Sequence variants of a nanobody against mouse alpha-2-HS-glycoprotein

The target was a cystatin fetuin-A-type domain of alpha-2-HS-glycoprotein from Mus musculus.

Target sequence: KLCPRCPLLTPFNDTNVVHTVNTALAAFNTQNNGTYFKLVEISRAQNVPLPVSTLVEFVIAATDCTAKEVTDPAKCNLLAEKQHGFCKANLMHNLGGEEVSVACKLF

Starting nanobody (VHH), numbered sequentially along the chain: QVQLQESGGGLVQPGGSLRLSCAASGFTFFTIAMSWVRQAPEKGLEWVSTISLPGHFTYYKDSVKGRFTVSRDNAKNTLYLQMNSLKPEDAAQYYCARLNVGRVRYDTSSIDLRGQGTQVTVSS

Here is the predicted structure of the unmutated complex.
Amino acid sequence: KLCPRCPLLTPFNDTNVVHTVNTALAAFNTQNNGTYFKLVEISRAQNVPLPVSTLVEFVIAATDCTAKEVTDPAKCNLLAEKQHGFCKANLMHNLGGEEVSVACKLF
Amino acid sequence: QVQLQESGGGLVQPGGSLRLSCAASGFTFFTIAMSWVRQAPEKGLEWVSTISLPGHFTYYKDSVKGRFTVSRDNAKNTLYLQMNSLKPEDAAQYYCARLNVGRVRYDTSSIDLRGQGTQVTVSS
Repeated sequence: KLCPRCPLLTPFNDTNVVHTVNTALAAFNTQNNGTYFKLVEISRAQNVPLPVSTLVEFVIAATDCTAKEVTDPAKCNLLAEKQHGFCKANLMHNLGGEEVSVACKLF
Repeated sequence: QVQLQESGGGLVQPGGSLRLSCAASGFTFFTIAMSWVRQAPEKGLEWVSTISLPGHFTYYKDSVKGRFTVSRDNAKNTLYLQMNSLKPEDAAQYYCARLNVGRVRYDTSSIDLRGQGTQVTVSS
């Protein structure tokens, strides 16, 4: 169903969406100081033209890896009784760079 | 121990090519944006190129666009810089640098750590 006055949603495989989720998750794992969390799924994504940015919402889950020690995320396994999180992030492109803000709520 | 080790520098004629490598260890390479920066004698540190995580986006200083290609191999924890059509002004000590997480600038202001460098000399 279309919303004529809403910005169009962006496919989850869009290059900017994937980059934004990866950057946001990396930032969260650095801030979270310990457990390495993996992406479970993207639930919403939107490229915004003004200001140029990418908005994403996604689900994460705890793994058996520590964020400082992981070298290959494919080797990190989701824990059976794992902590989950829901994240919202915004990647803004400006001023000869980019900056991500991410906020995650853990359950 | 966190380390960045550059290699692949050397002497090349103008118009020639070199490929620089940077081996990363002691940190989670694939989660961090990386840059190449360079310093000529008696000059300041100059930004050359940046590659995003996992490597989908690349950015270049205007004077090297079309000649240099940055890439990364996340499985081998290695950053590369392919330098083609080298000019005398490209001669410098080249450093691989890891960047701050979450805020990346296409200059030298977001460097968290750099290696010891590798020397590139272009004969006149």

All structures and outcomes were computed rather than measured, with the effect of each swap inferred from how a structure prediction model rated the interface.

The first variant changed binder Arg105 to Met in CDR3, where the arginine only grazed target Asn94, Gly96 and Gly97. Predicted affinity was lower than for the starting design, which remained the parent. The methionine lay against target Gly96, and a polar side chain may be better suited to the backbone groups of this loop.

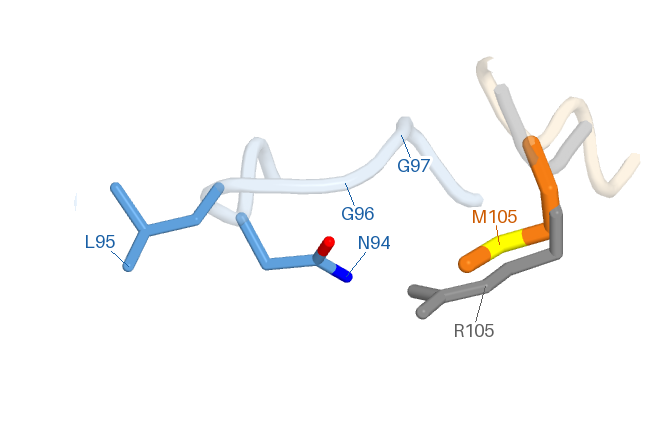
Arg105 to Met beside target Asn94 to Gly97, with the old side chain in gray, the new one in orange and target residues in blue. These views use one predicted model apiece and draw its polar contacts as dashes; a bond that most other predictions lack is treated as absent in the text.

Binder Thr31 to Gln in CDR1 was combined with Gly102 to Tyr in CDR3. The threonine scarcely reached target Ala26, and the glycine shared a backbone hydrogen bond with target Val100. The pair was expected to enhance affinity greatly and became the parent. Binder Gln31 rested on target Ala26, while Tyr102 kept the backbone bond, covered target Ala27 and hydrogen-bonded to the target's own Gln31. The larger side chains probably filled space along the target helix, although neither swap could be credited alone.

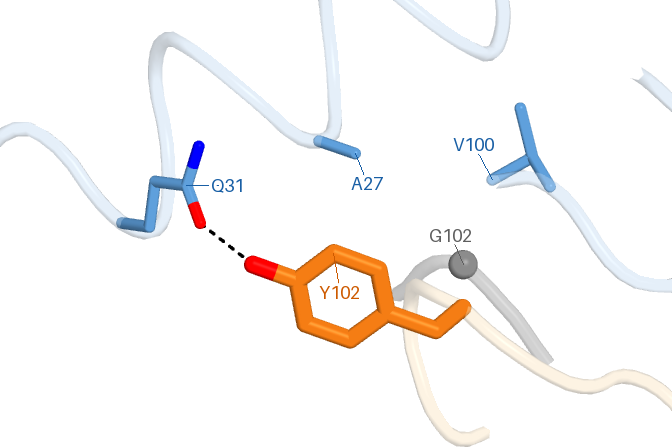
Gly102 to Tyr, with target Ala27, Gln31 and Val100.

Binder Tyr106 to Phe altered a CDR3 residue that lay across target His93, Leu95, Gly96 and Gly97 and made a backbone hydrogen bond with Gly96. By the model, this variant was less likely to bind. Phenylalanine retained the bond and the glycine contacts but no longer packed against His93 or Leu95, so the hydroxyl may have helped seat the ring in this parent.

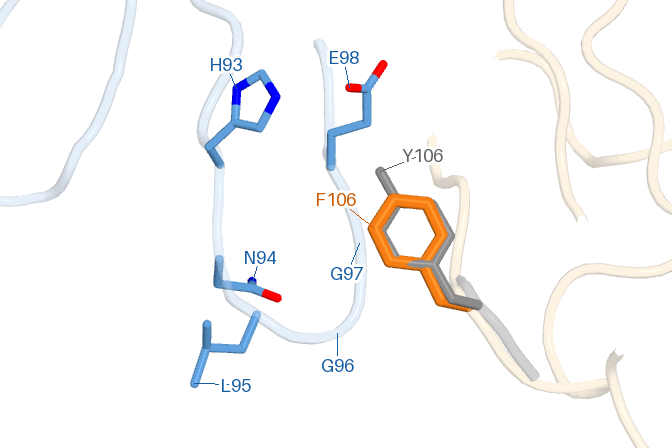
Tyr106 to Phe, with target His93 to Glu98.

In CDR1, binder Phe30 to Ile replaced a ring nestled among target Tyr36, Val70, Thr71 and Pro73. The swap was expected to reduce affinity. Isoleucine reached only Pro73, and new contacts between binder Gln31 and target Tyr36 did not compensate. A shorter, branched side chain apparently could not span this largely nonpolar patch.

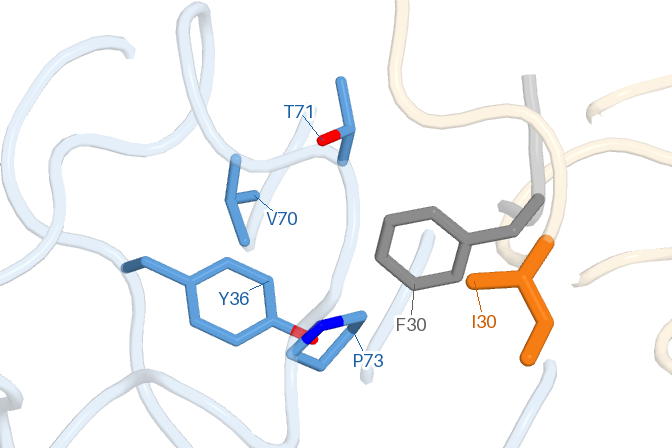
Phe30 to Ile, with target Tyr36, Val70, Thr71 and Pro73.

Binder Val101 to His changed a CDR3 residue that leaned on Thr30 of the target helix. Predicted affinity fell. The histidine still touched Thr30 and added a hydrogen bond to it, so the local contacts did not explain the result. Elsewhere, binder Tyr106 lost its packing against target Leu95.

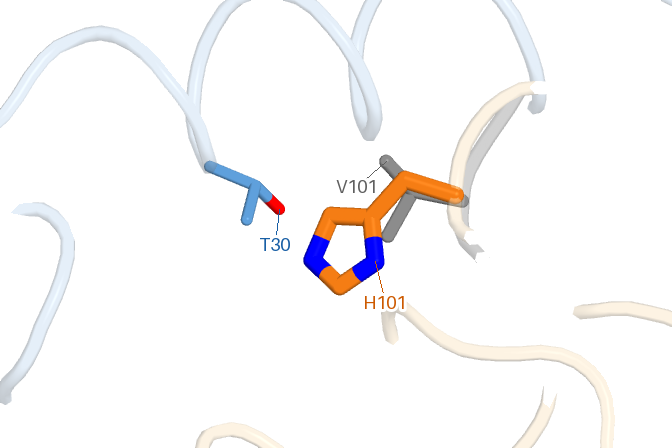
Val101 to His, with target Thr30.

Binder Arg103 to Asn removed a CDR3 side chain that only brushed target Glu98 and Glu99 in the parent, although it had formed a salt bridge with Glu99 in the starting design. The model rated this variant far less likely to bind. Asparagine made marginal contact with Glu98, and binder Arg105 lost its hold on target Gly96. A positive charge near these glutamates may matter even without close contact, since electrostatic attraction acts over a longer range than packing.

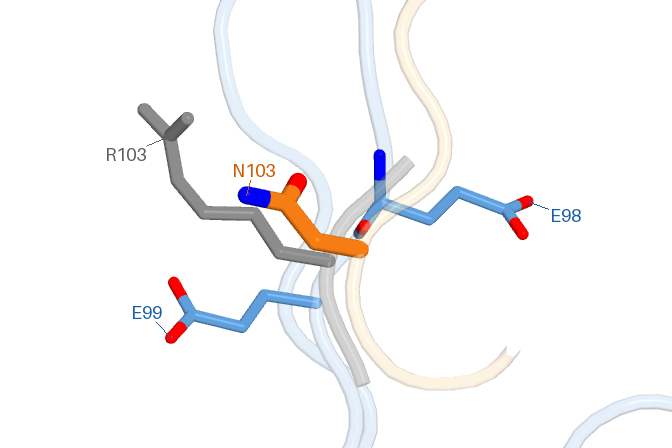
Arg103 to Asn, with target Glu98 and Glu99.

Binder Val104 to Asn and Arg105 to Thr were made together. The valine paired its backbone with that of target Glu98, and the arginine lay on target Gly96 and hydrogen-bonded to its backbone. Predicted affinity was much lower. The model could not place the nanobody reliably, so no new contacts could be assigned. The swaps may have disturbed the pairing of CDR3 with the target strand, but their effects were not separable.

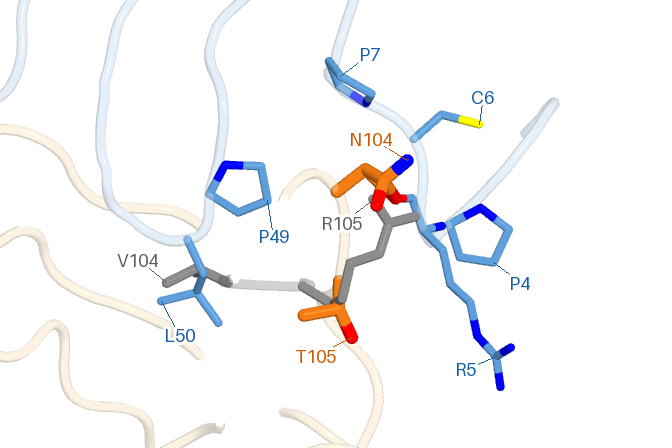
Val104 to Asn and Arg105 to Thr, with the parent overlaid on the variant's pose near target Pro4 to Pro7, Pro49 and Leu50.

Binder Tyr106 to His put a smaller, more polar ring where tyrosine covered target His93 and Leu95 to Gly97. This was expected to reduce affinity. Histidine preserved the backbone bond to Gly96 but packed against that residue alone, and neighboring binder Arg105 shifted its hydrogen bond from target Gly96 to Leu95. Poorer coverage of the loop was a plausible cause.

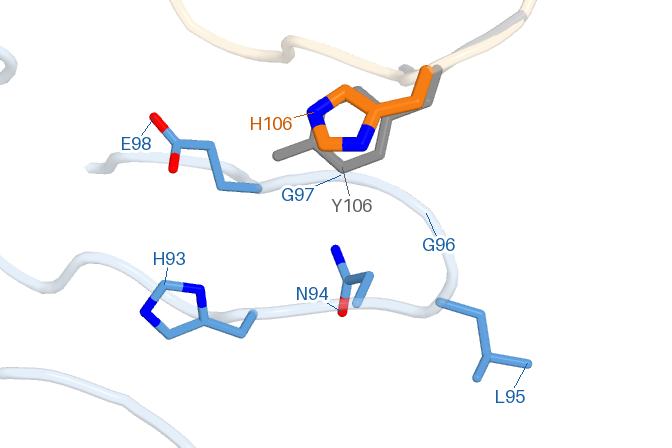
Tyr106 to His, with target His93 to Glu98.

Binder Val104 to Glu introduced a negative charge at the residue whose backbone bonded to target Glu98. The variant was far less likely to bind, by the model, and no dependable pose emerged. Repulsion from target Glu98 and Glu99 was possible. However, the earlier variant containing neutral Asn104 had fared similarly, which suggested that valine's nonpolar character or its preference for an extended backbone might also matter.

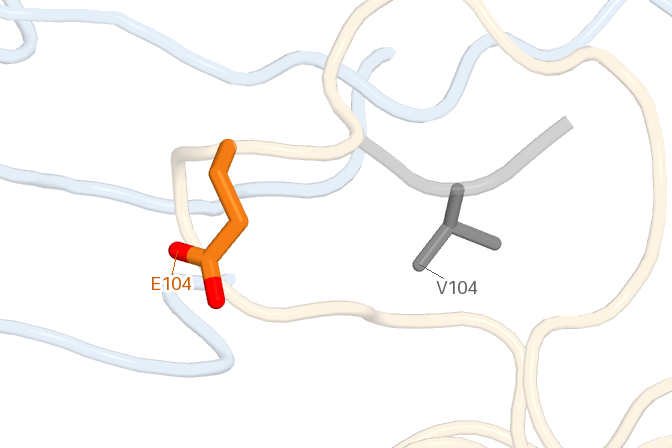
Val104 to Glu, with the parent overlaid on the variant's pose.

Binder Gln31 to Thr was paired with Tyr102 to Val. In the parent, the glutamine touched target Ala26, and the tyrosine engaged target Ala27, Gln31 and the Val100 backbone. Predicted affinity was lower. Threonine still met Ala26, while valine kept the backbone bond and settled against Val100 without reaching the helix. Lost reach may have contributed, as may the release of target Gly96 by binder Arg105, but neither swap was tested alone.

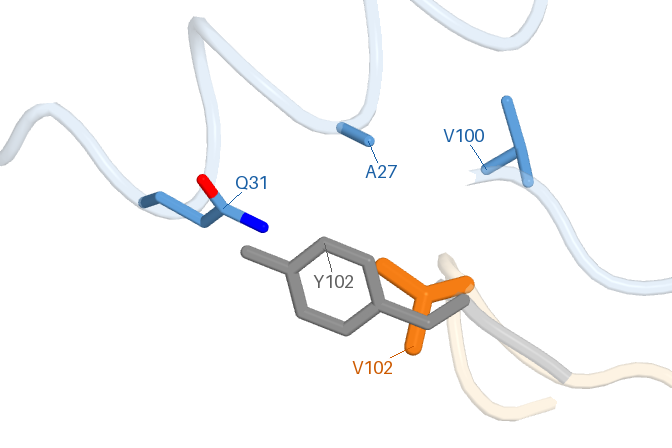
Tyr102 to Val, with target Ala27, Gln31 and Val100.

In CDR2, binder Pro54 to Tyr replaced a residue that hardly met Asn22 of the target helix. The swap was expected to enhance affinity and was carried forward. Tyrosine packed against Asn22 with no other contacts gained or lost, suggesting that its ring bridged a gap left by the compact proline.

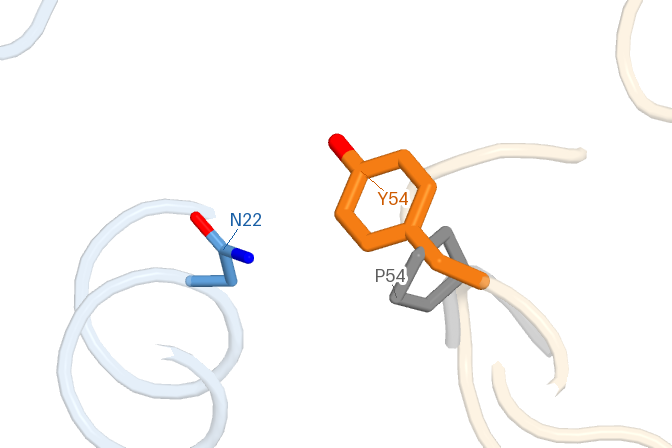
Pro54 to Tyr, with target Asn22.

Binder Tyr106 to Phe was then made in the Tyr54 parent, where Tyr106 lay on target Gly96 and Gly97 and bonded to the Gly96 backbone. Predicted affinity was essentially unchanged, and the parent was retained. Phenylalanine reproduced these contacts, so the hydroxyl appeared to add little in this setting.

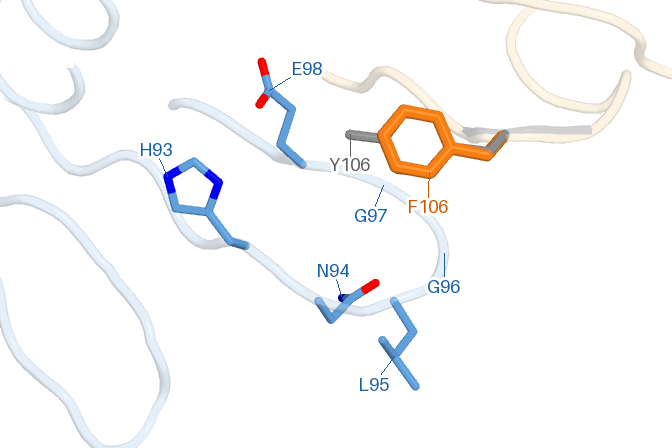
Tyr106 to Phe, with target His93 to Glu98.

Binder Gln31 to His and Tyr102 to Leu changed the residues that met target Ala26 and target Ala27, Gln31 and Val100, respectively. By the model, the combination was less likely to bind. Histidine kept Ala26, reached target Tyr36 and hydrogen-bonded to target Thr30, but binder Phe30 lost contact with target Tyr36 and Val70. Leucine retained only the backbone bond to Val100. Either the disturbance of Phe30 or the loss of side-chain contacts at position 102 could have been responsible.

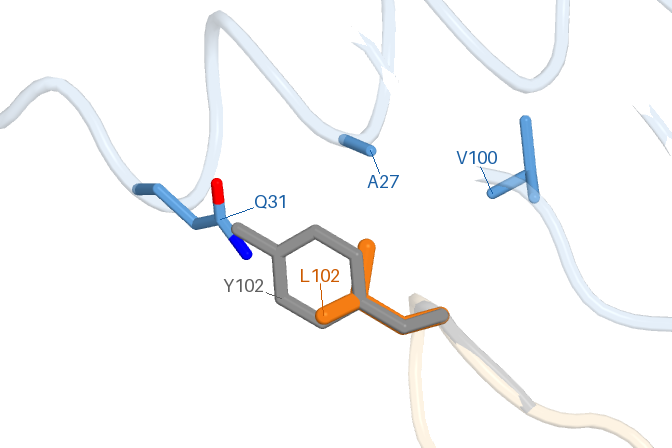
Tyr102 to Leu, with target Ala27, Gln31 and Val100.

Binder Tyr102 to Lys, made alone, replaced the ring that rested on target Ala27 and hydrogen-bonded to target Gln31. Predicted affinity was slightly higher, and this variant became the parent. Lysine gave up that hydrogen bond but lay against both Ala27 and target Val100, with the backbone pairing intact. Its long aliphatic stem probably fitted between helix and strand, and its charge may have suited the acidic residues on that strand.

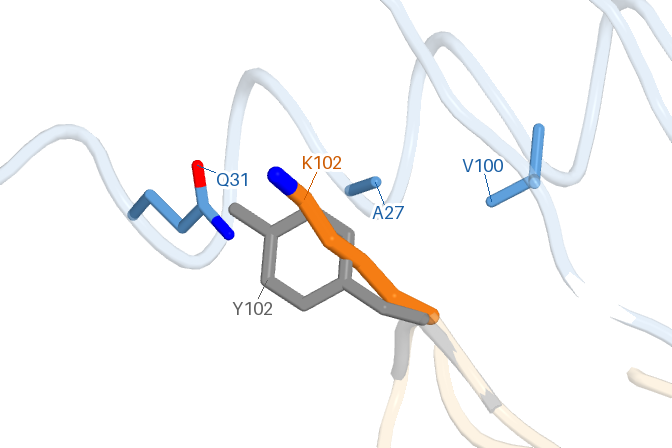
Tyr102 to Lys, with target Ala27, Gln31 and Val100.

In the Lys102 parent, binder Tyr106 to Phe again removed the hydroxyl from the ring over target Gly96 and Gly97. Here the swap was expected to reduce affinity. Phenylalanine kept the existing contacts and added one with target Leu95, which left the decline unexplained.

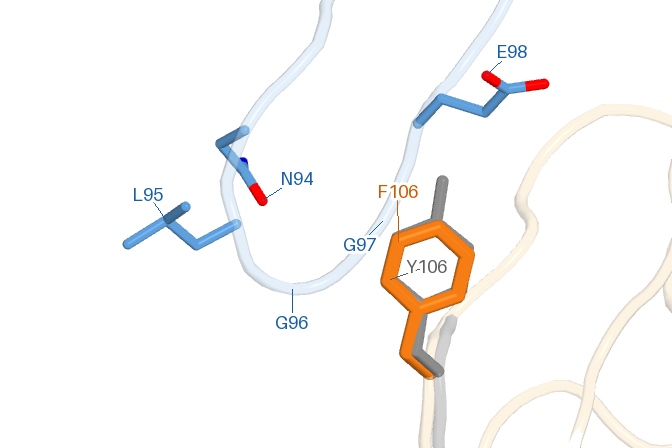
Tyr106 to Phe, with target Asn94 to Glu98.

Binder Tyr106 to Leu exchanged the same ring on target Gly96 and Gly97 for a branched aliphatic group. Predicted affinity dropped sharply. Leucine held the backbone bond and the packing at Gly96 but lost Gly97, as histidine had. Glycines leave their flat peptide backbone accessible, and a broad aromatic ring probably covers such a surface better.

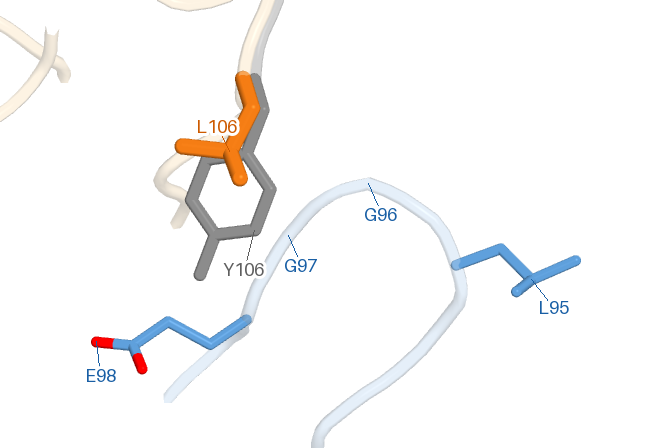
Tyr106 to Leu, with target Leu95 to Glu98.

Binder Ile32 to Tyr changed a CDR1 residue that only skimmed target Thr30. The model rated the variant more likely to bind, and it became the parent. The tyrosine packed against Thr30, and binder Val101 regained a contact with that residue that it had lost when Lys102 was introduced. The larger side chain seemed to tighten the fit around this part of the helix.

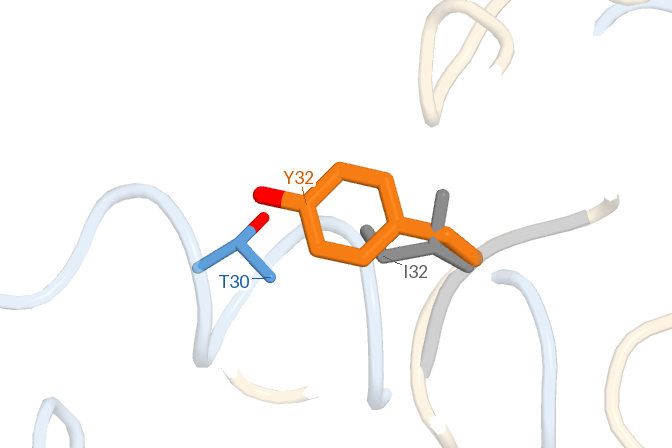
Ile32 to Tyr, with target Thr30.

Binder Lys102 to Gln removed the charge from the side chain lying between target Ala27 and Val100. Predicted affinity stayed about the same, and lysine was kept. Glutamine lost Ala27 but maintained both the packing and the backbone bond at Val100. This implied that neither the charge nor the Ala27 contact was essential in this parent.

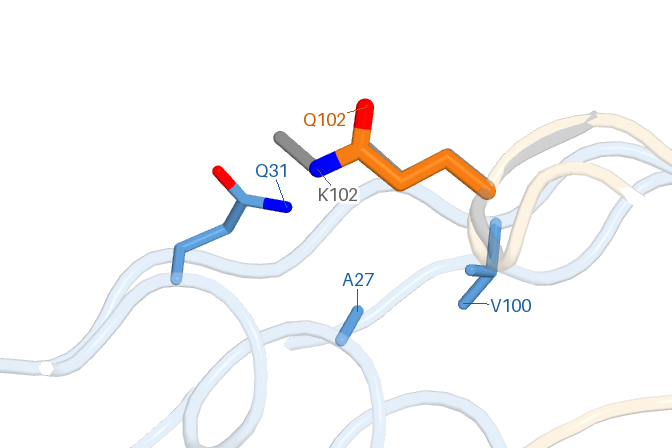
Lys102 to Gln, with target Ala27, Gln31 and Val100.

Binder Tyr106 to Phe was also made in the Tyr32 parent, where the ring at position 106 covered target Leu95, Gly96 and Gly97. By the model, the variant was about as likely to bind as the parent, and it was not carried forward. The packing and the backbone bond to Gly96 were preserved, consistent with the ring supplying most of this side chain's contribution.

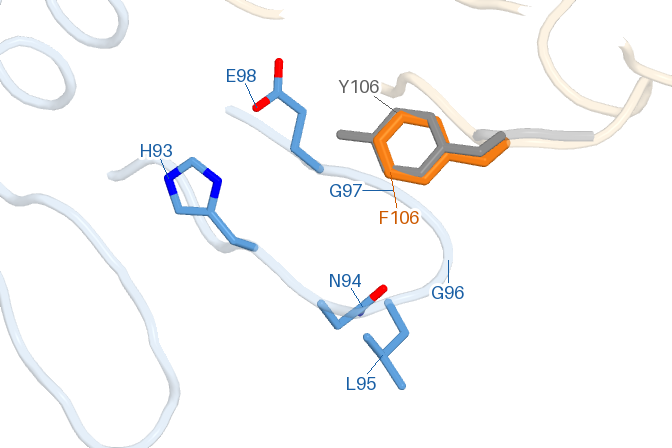
Tyr106 to Phe, with target His93 to Glu98.

The best-ranked design combined Thr31 to Gln, Ile32 to Tyr, Pro54 to Tyr and Gly102 to Lys. Its predicted affinity was much higher than that of the starting nanobody, and its interface was modelled with confidence.

Final sequence: QVQLQESGGGLVQPGGSLRLSCAASGFTFFQYAMSWVRQAPEKGLEWVSTISLYGHFTYYKDSVKGRFTVSRDNAKNTLYLQMNSLKPEDAAQYYCARLNVKRVRYDTSSIDLRGQGTQVTVSS

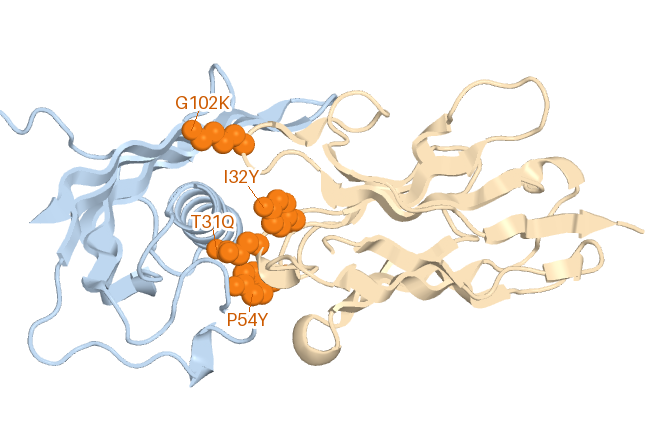
The final complex, with the target in pale blue, the binder in pale orange and side chains that differ from the start as orange spheres.

Overall, the predictions favored a CDR3 that ran along the target strand and its adjoining loop, with backbone hydrogen bonds from binder positions 102, 104 and 106 to target Val100, Glu98 and Gly96. On the binder, they preferred a compact valine at 101, a long side chain with a polar end at 102 (lysine or glutamine, with tyrosine close behind), arginines at 103 and 105, and valine at 104. Position 106 called for a broad aromatic ring over the target's glycines. Tyrosine was the safest choice there, since phenylalanine matched it in some parents and fell short in others.

Outside CDR3, the predictions favored binder Phe30 against target Tyr36, Val70, Thr71 and Pro73, and tyrosines at binder positions 32 and 54 to reach Thr30 and Asn22 on the target helix. Binder Gln31 and Phe57 also lay on that helix and binder Thr28 on target Val70, although their separate contributions were not tested. The binder changes to avoid, by the model, were isoleucine at 30, histidine at 101, methionine at 105 and histidine at 106, along with the paired swaps that placed valine or leucine at 102. The largest predicted losses came from removing the charge at 103, from variants with a polar or acidic residue at 104, and from replacing the ring at 106 with leucine.